Nanobody variants against an archaeal MPN domain-containing protein

Target, an MPN domain-containing protein from Archaea: MSRRKVWGIEREVLEMINQASRRTHPLEFVAAMRAEEGVIYELVLLPGSISSEGSATFPSFNLPIDLSIVGSVHSHPGPSNEPSEADLHLFSSYGSTHIITCVPYDMSSWRCYDRQGRPVELQVV

Starting nanobody binder, numbered sequentially along the chain: QLQLVESGGGLVQAGGSMRLSCAASRNVGFLTVGWHRQAPGKQRELVAKIFLVETDYADSVKGRFTISRDNTKNTVYLQMNSLKVEDTAVYYCAALNEFTGKEYWGQGTQVTVSS

Modelled complex:
């Protein structure tokens, strides 16, 4: 029938997002996210996971064909995790669940958004 | 849990080549993955590491060893060329989150270089 709604994210996934974001700063980091039973448990490395300066474009031609992919995560090089216009376009096109993180890339720096760019709460598990 | 399994070790003559594989049970592209080695009576030492596209090598192996990854197979490789007897060791694959300090280790694979 319908897939389980994403409700949670593993702490280890957030920790990996933080490492990737910090190691790539000031370039934006982009990855896909895989979930099982409504919990995001894995990041998927895409060709071009490091975008050139200032670009938030998700490389759609490189998305894997994988029904467990629920959405995307990317980093902002500044202190805001608010979505840009381009981010909102991506969110409406590629999955139900999206995360933006921002400087300083810690456990309080991220926000989750639905397909319409509305904030949603995920439990850290 | 994340599990790492090394393979590809064995006996090789000095001057020869060998490729080690580290198979991961989950995607490790967002952790720092490295090869470490421990010779008998010596401390474990980092040989090579990779994070995304960035690589780094111990001075003793630069130009002879190459670390690489295949993200479609969740596998990190160590290509070892121009092997020397002093490269004899147990080689371990490890993944590290540099922020949290969490480490994940394989059980090791023996490499023996004969003269």
């Amino acid at each position: 029938m319908s897939r389980r709604k994403v409700w949670g994210i593993e702490r280890e996934v957030l920790e990996m997002i933080n490492q990737a974001s910090r190691r790539t700063h000031p370039l934006e980091f982009v990855a896909a996210m895989r979930a099982e039973e409504g919990v995001i448990y894995e990041l998927v490395l895409l060709p071009g996971s490091i975008s050139s300066e200032g670009s938030a474009t998700f490389p759609s031609f490189n998305l894997p064909i994988d029904l467990s992919i629920v959405g995307s995560v990317h980093s902002h090089p500044g202190p805001s995790n608010e979505p840009s216009e381009a981010d909102l376009h991506l969110f409406s096109s590629y999955g139900s669940t999206h995360i933006i993180t921002c400087v300083p890339y810690d456990m309080s720096s991220w926000r989750c958004y639905d397909r319409q760019g509305r904030p949603v709460e995920l439990q850290v598990v | 849990q994340l599990q790492l399994v090394e393979s590809g070790g064995g006996l090789v003559q000095a001057g020869g080549s060998m490729r080690l594989s580290c198979a991961a049970s989950r995607n490790v592209g967002f952790l720092t993955v490295g090869w470490h080695r421990q010779a008998p009576g010596k401390q474990r030492e980092l040989v090579a590491k990779i994070f995304l596209v960035e690589t780094d090598y111990a001075d003793s192996v630069k130009g002879r060893f190459t670390i690489s990854r295949d993200n479609t197979k969740n596998t990190v490789y160590l290509q070892m060329n121009s092997l020397k007897v002093e490269d004899t060791a147990v080689y371990y694959c490890a993944a590290l989150n540099e922020f949290t300090g969490k480490e994940y280790w394989g059980q090791g694979t023996q490499v023996t270089v004969s003269s």

All structures and binding outcomes here were predicted by computer rather than measured.

Variant 1 made two swaps in the binder's CDR3 loop, N97->T and F99->L. N97 had hydrogen-bonded to the backbone of target E15 and touched Q19, while F99 had rested on target helix residues N18, Q19 and R22. The pair was expected to weaken the complex greatly. No reliable bound arrangement emerged. Losing either the amide or the aromatic ring could have been responsible.

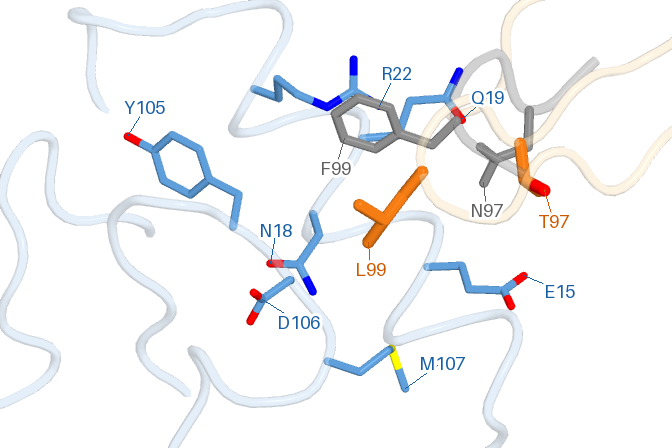
N97->T and F99->L near target E15, N18, Q19 and R22, with old side chains gray, new ones orange and target residues blue. Here and below, any dashes link polar atoms that lie close in one sampled model; the description keeps to bonds found in a majority of the models.

Variant 2 was F51->Y in CDR2, where the phenyl ring had lain against target Q19, A20 and R23. With this swap applied, predicted binding fell sharply. The binder could not be placed with confidence. Tyrosine adds only a hydroxyl, so that polar group was probably hard to accommodate against the helix.

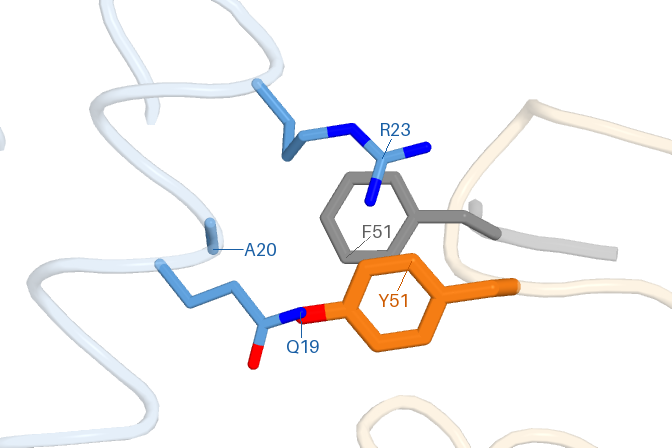
F51->Y beside target Q19, A20 and R23.

Variant 3 combined F51->Y, facing target Q19, A20 and R23, with T100->S in CDR3, where threonine had touched target E15. The combination was predicted to disfavor complex formation. Its docking was uncertain, so contacts could not explain why the setback was milder than with F51->Y alone.

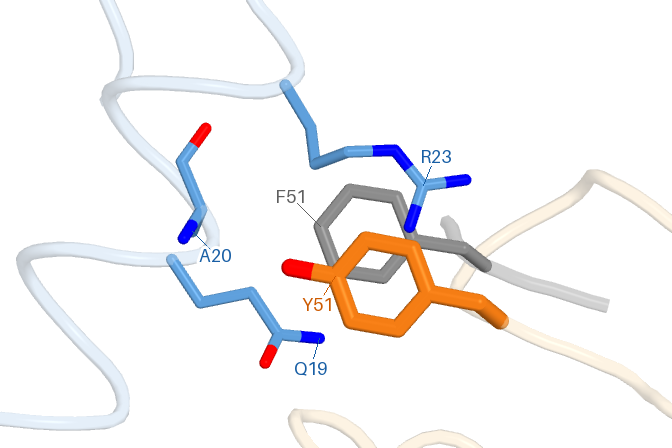
The F51->Y swap with target Q19, A20 and R23.

Variant 4 was L52->V, shortening a CDR2 side chain that had leaned on target L45. Against the target, this form was predicted to perform on a par with the baseline, which remained the starting design. Valine touched target L45 and I50, while binder F30 gained target A20 and S49 and lost V44. Either aliphatic residue seemed to suit this hydrophobic loop.

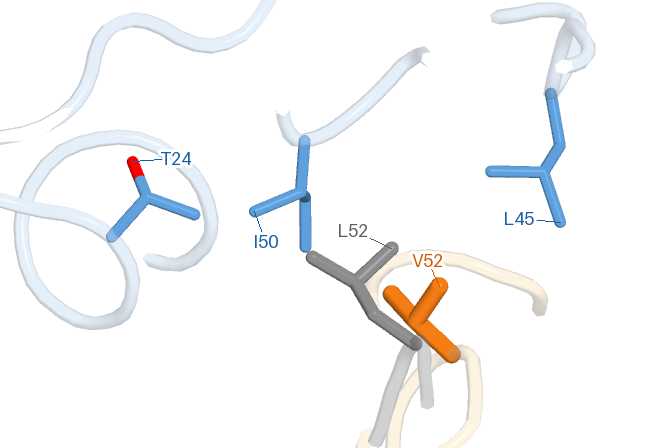
L52->V near target T24, L45 and I50.

Variant 5 paired T32->I in CDR1 with F51->L. T32 had hydrogen-bonded to target Q19 and R23, both also touched by binder F51. Carrying these swaps, the modelled complex appeared far less stable than the baseline. It had no dependable geometry. Isoleucine lacks the hydroxyl and leucine the flat ring, and either loss may have mattered.

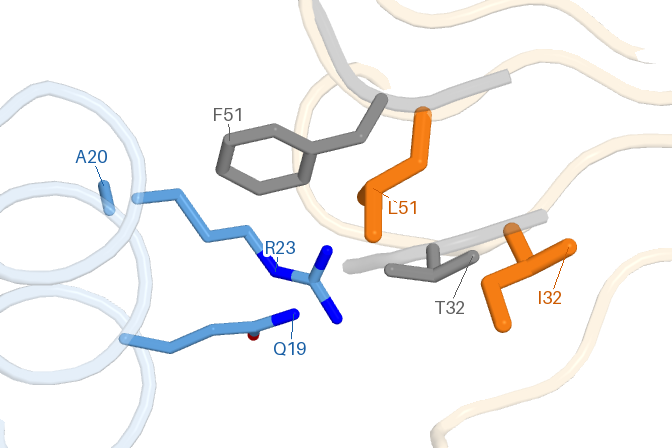
T32->I and F51->L beside target Q19, A20 and R23.

Variant 6 made E98->D and Y104->K in CDR3. E98 had formed a salt bridge with target R23 and a backbone hydrogen bond to Q19, and Y104 had hydrogen-bonded to target E12. The result was a tighter predicted binder, which became the baseline. D98 kept both interactions and also pressed against Q19, while binder F99 traded target N18 for R23. K104 found no lasting partner, though its positive charge may have suited the acidic target E12 and E15. Neither swap could be credited alone.

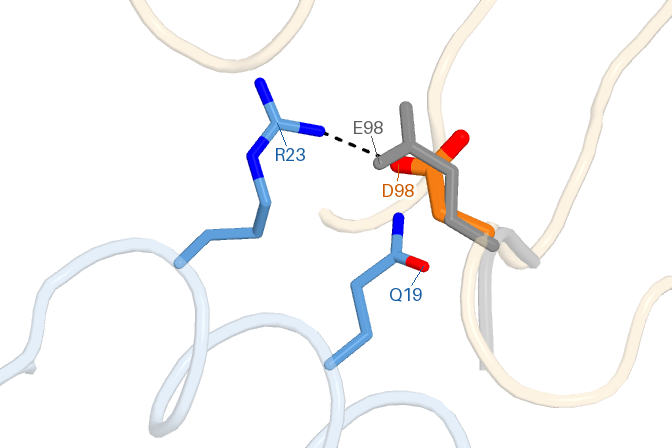
E98->D beside target Q19 and R23.

Variant 7 carried D98->E and F99->Y. Both old residues had engaged target Q19 and R23, and F99 had also touched target R22. The pair was expected to leave the complex about as strong, and was not kept. E98 held the salt bridge and backbone bond, and Y99 touched the same residues as phenylalanine, suggesting that its hydroxyl added little here.

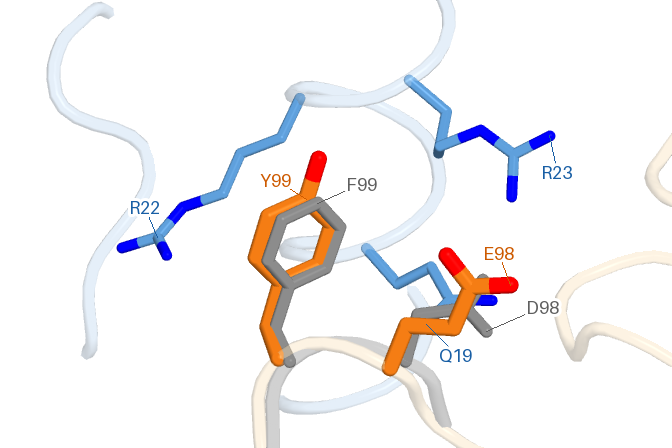
D98->E and F99->Y with target Q19, R22 and R23.

Variant 8 joined F51->Y with D98->E, at two positions that had each contacted target Q19 and R23. When both were applied, computed binding dropped steeply. No trustworthy placement was found. The tyrosine was the likelier cause, given its earlier effect alone.

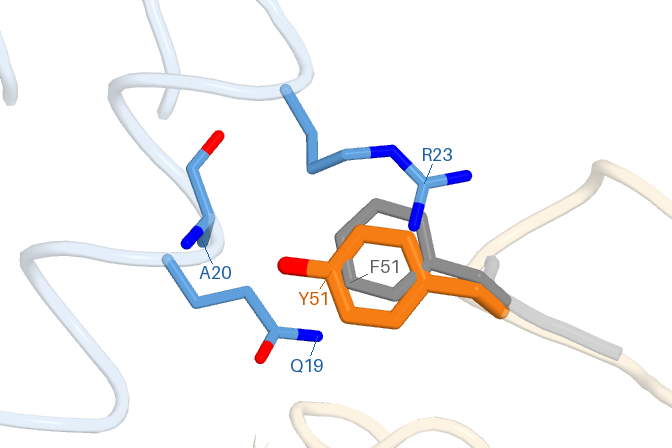
F51->Y facing target Q19, A20 and R23.

Variant 9 added hydroxyls to two rings through F51->Y and F99->Y. F51 had rested on target Q19 and R23, and F99 on those and R22. The swaps were predicted to strongly disfavor complex formation. Yet Y51 kept its partners, and Y99 reached target N18, Q19, R22 and D106. Binder R26 lost its hydrogen bond to the backbone of target Y41, but the contacts did not account for so large a decline.

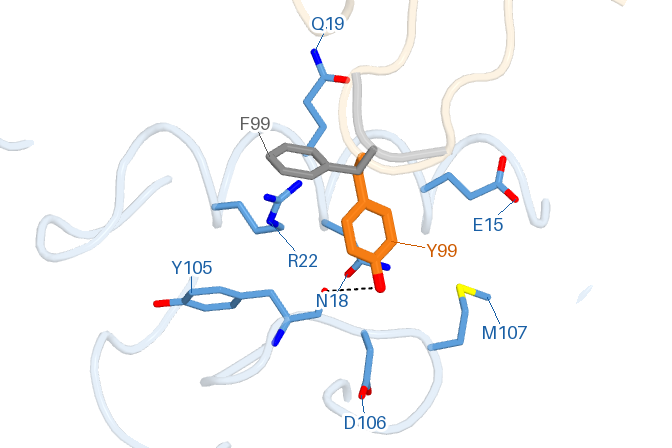
F99->Y near target N18, Q19, R22 and D106.

Variant 10 made F30->L and F51->T. In CDR1, F30 had nestled among target A20, F29, A31, L43, V44 and L45, with a backbone hydrogen bond to Q19. Binder F51 had covered target Q19 and R23. This form performed far worse than the baseline in the prediction. Its position on the target was unresolved, and the smaller side chains plausibly left space unfilled at either site.

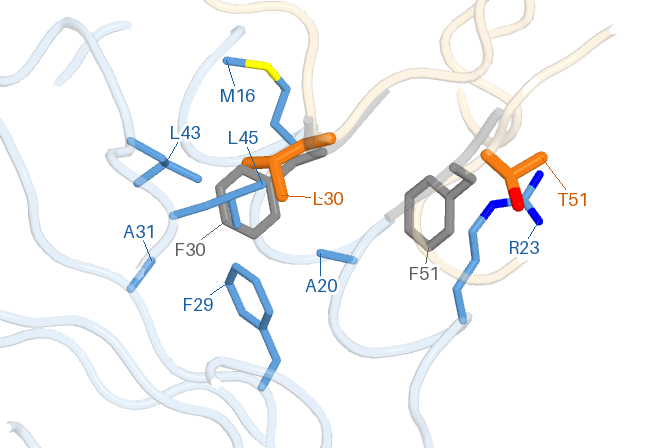
F30->L and F51->T among target A20, R23, F29, A31, L43 and L45.

Variant 11 applied F51->Y alone to the baseline containing D98 and K104, where the ring had touched target Q19 and R23. With this swap, the computed complex appeared much less stable. Again no convincing arrangement formed, suggesting that the CDR3 changes had not made the hydroxyl tolerable.

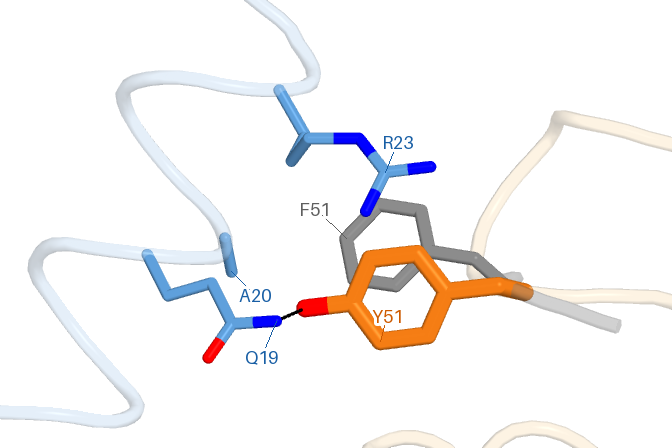
F51->Y next to target Q19, A20 and R23.

Variant 12 was T32->S, at a residue that had hydrogen-bonded to target R23. The resulting binder was predicted to be far looser than the baseline. It lacked a well-defined binding mode. Since serine retains a hydroxyl, threonine's methyl group may have oriented that bond or supported the loop's shape.

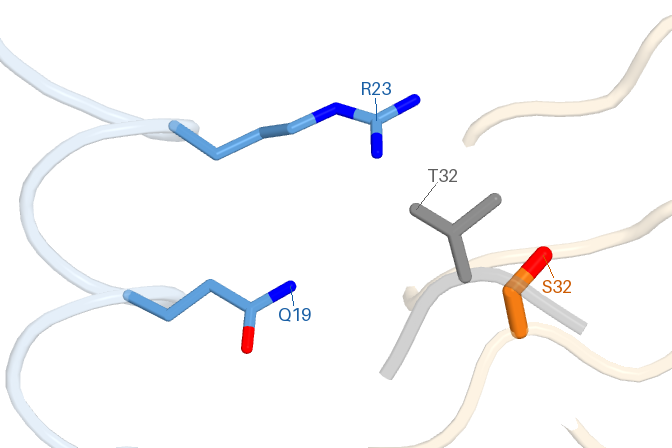
T32->S beside target Q19 and R23.

Variant 13 combined F51->L with T100->S. F51 had lain on target Q19 and R23, and T100 on target E15. The two were expected to weaken the complex severely. No contacts could be assigned reliably. As in variant 5, leucine may have been a poor substitute for a broad aromatic face, although it was not tested alone.

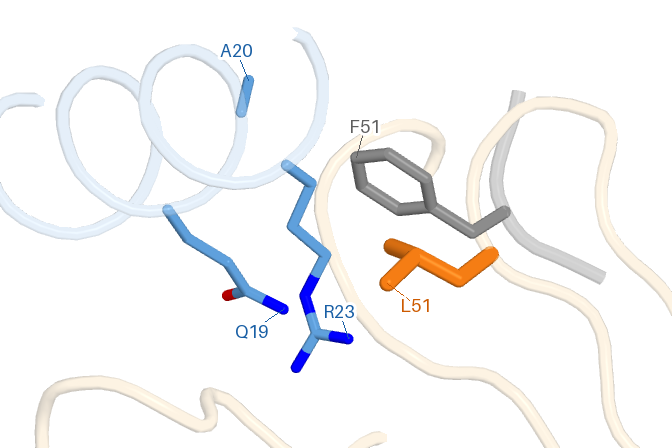
F51->L near target Q19, A20 and R23.

Variant 14 combined F99->Y with T100->S. F99 had touched target Q19, R22 and R23, and T100 had met target E15. With both applied, predicted binding went up, and this design became the baseline. Y99 spanned target E15, N18, Q19, R22 and the loop residue D106, while S100 stayed on E15. Binder F30, F51 and N97 gained packing against target M16, A20 and E15, respectively. The smaller serine may have let its neighboring tyrosine settle between helix and loop.

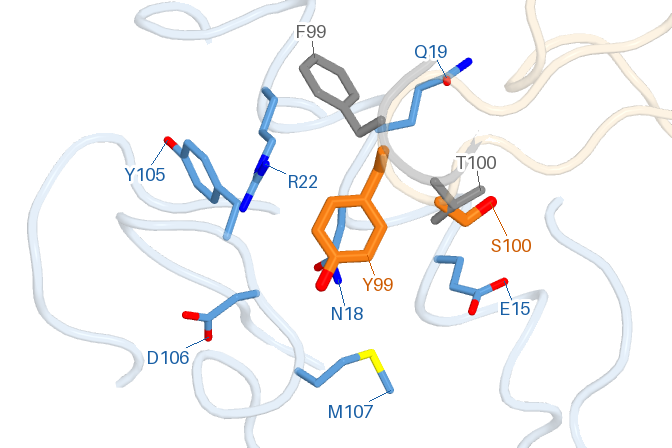
F99->Y and T100->S with target E15, N18, Q19, R22 and D106.

Variant 15 made F30->M and F51->R. F30 had sat among target M16, F29, A31, L43, V44 and L45, and F51 against target Q19, A20 and R23. In the prediction, these swaps heavily disfavored complex formation. The binder found no clear seat. Flexible chains probably replaced rigid rings poorly, and the new arginine may also have repelled target R23.

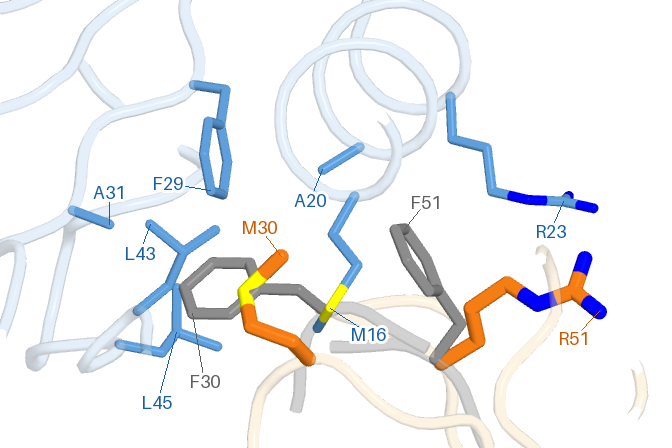
F30->M and F51->R among target M16, A20, R23, F29, L43 and L45.

Variant 16 was D98->E alone. The aspartate had formed a salt bridge with target R23 and met Q19 through packing and a backbone hydrogen bond. Against the target, this form was predicted to outperform the baseline, and it was carried forward. E98 kept those interactions and also lay along R23. Binder Y99 gained a hydrogen bond to the backbone of target M107, binder T32 one to target Q19, and binder R26 a salt bridge with target E12. Binder N27 and F30 lost backbone hydrogen bonds. The extra methylene may have improved the fit of this particular CDR3, since the same swap had accompanied no gain in variants 7 and 8.

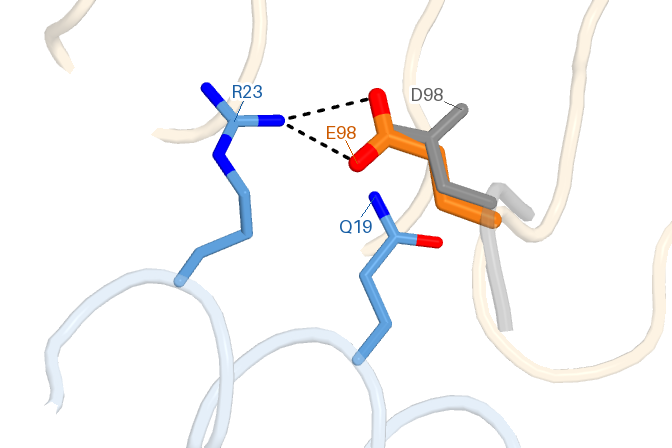
D98->E beside target Q19 and R23.

Variant 17 paired E54->Q in CDR2 with Y99->F. E54 had formed a salt bridge with target R23, and Y99 had stretched from the target helix to D106 and M107. Carrying both swaps, the modelled complex looked far less stable than the baseline. Q54 made only a hydrogen bond to R23, and F99 stayed on the helix but lost target E15, D106 and M107. The missing charge, the missing hydroxyl or both could have been responsible.

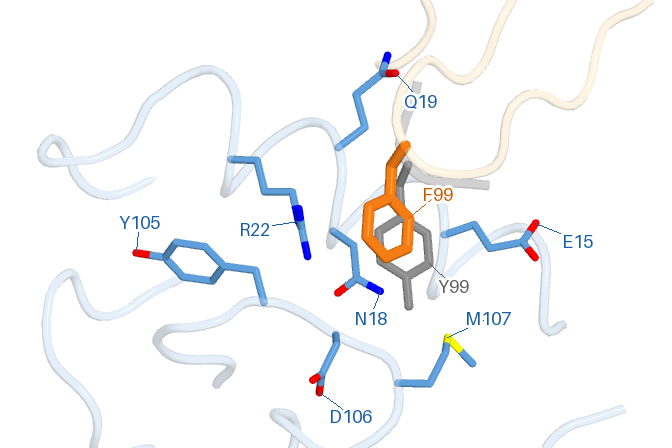
Y99->F near target E15, N18, Q19, R22, D106 and M107.

Variant 18 made Y99->V and S100->G. Y99 had contacted target E15, N18, Q19, R22, D106 and M107, and S100 had touched target E15. The result was a much looser predicted binder than the baseline. Its bound position could not be established. Valine was probably too short to span helix and loop, and glycine may have made CDR3 too flexible.

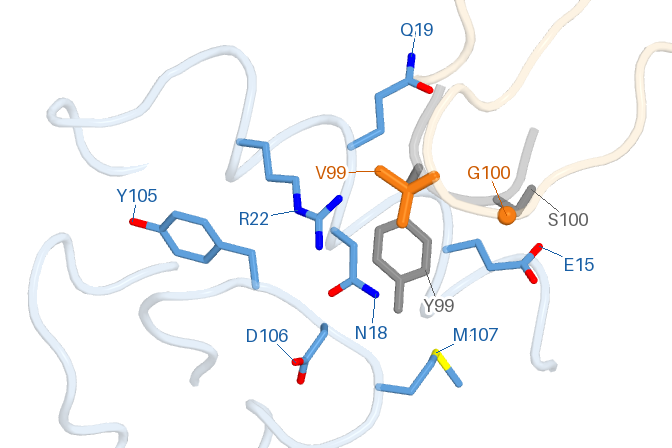
Y99->V and S100->G with target E15, N18, Q19, R22, D106 and M107.

The best design overall was variant 16: QLQLVESGGGLVQAGGSMRLSCAASRNVGFLTVGWHRQAPGKQRELVAKIFLVETDYADSVKGRFTISRDNTKNTVYLQMNSLKVEDTAVYYCAALNEYSGKEKWGQGTQVTVSS

It differed from the start by F99->Y, T100->S and Y104->K, with position 98 back at glutamate. It was predicted to bind far better than the start, through a confidently modelled interface.

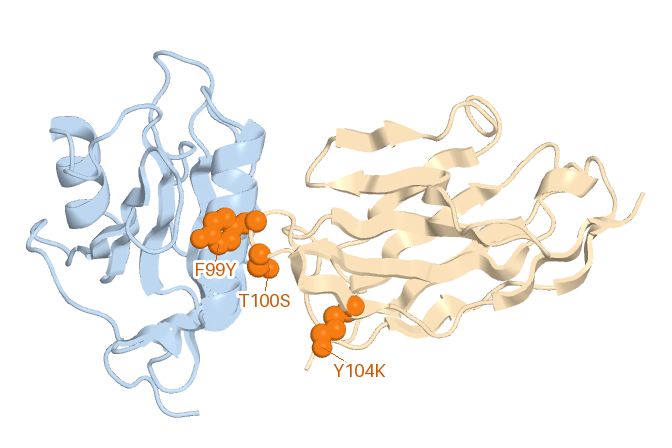
The whole final complex, with the target pale blue, the binder pale orange and the side chains changed from the start as orange spheres.

The predictions favored a binder that gripped the target helix from E15 to R23 and covered the neighboring hydrophobic patch. Binder F30 filled that patch around target M16, F29 and L43, though it was only ever replaced together with F51. Binder position 51 favored phenylalanine against the helix, and position 32 favored threonine over serine. Charges were complementary: binder E54 and E98 met target R23, binder R26 met target E10 and E12, and binder K102 met target E15.

In CDR3, the favored combination kept N97 bonded to the helix backbone and placed E98, Y99 and S100 together, with the tyrosine reaching target D106 and M107. Variant 7 differed from the best design only in having T100, which indirectly supported serine in that setting. Binder position 52 accepted leucine or valine, and position 104 needed no steady contact. The clearest swaps to avoid were F51->Y and T32->S, conservative as they looked. Paired swaps also argued, less directly, against removing the rings at binder positions 30, 51 and 99 or the charge at 54.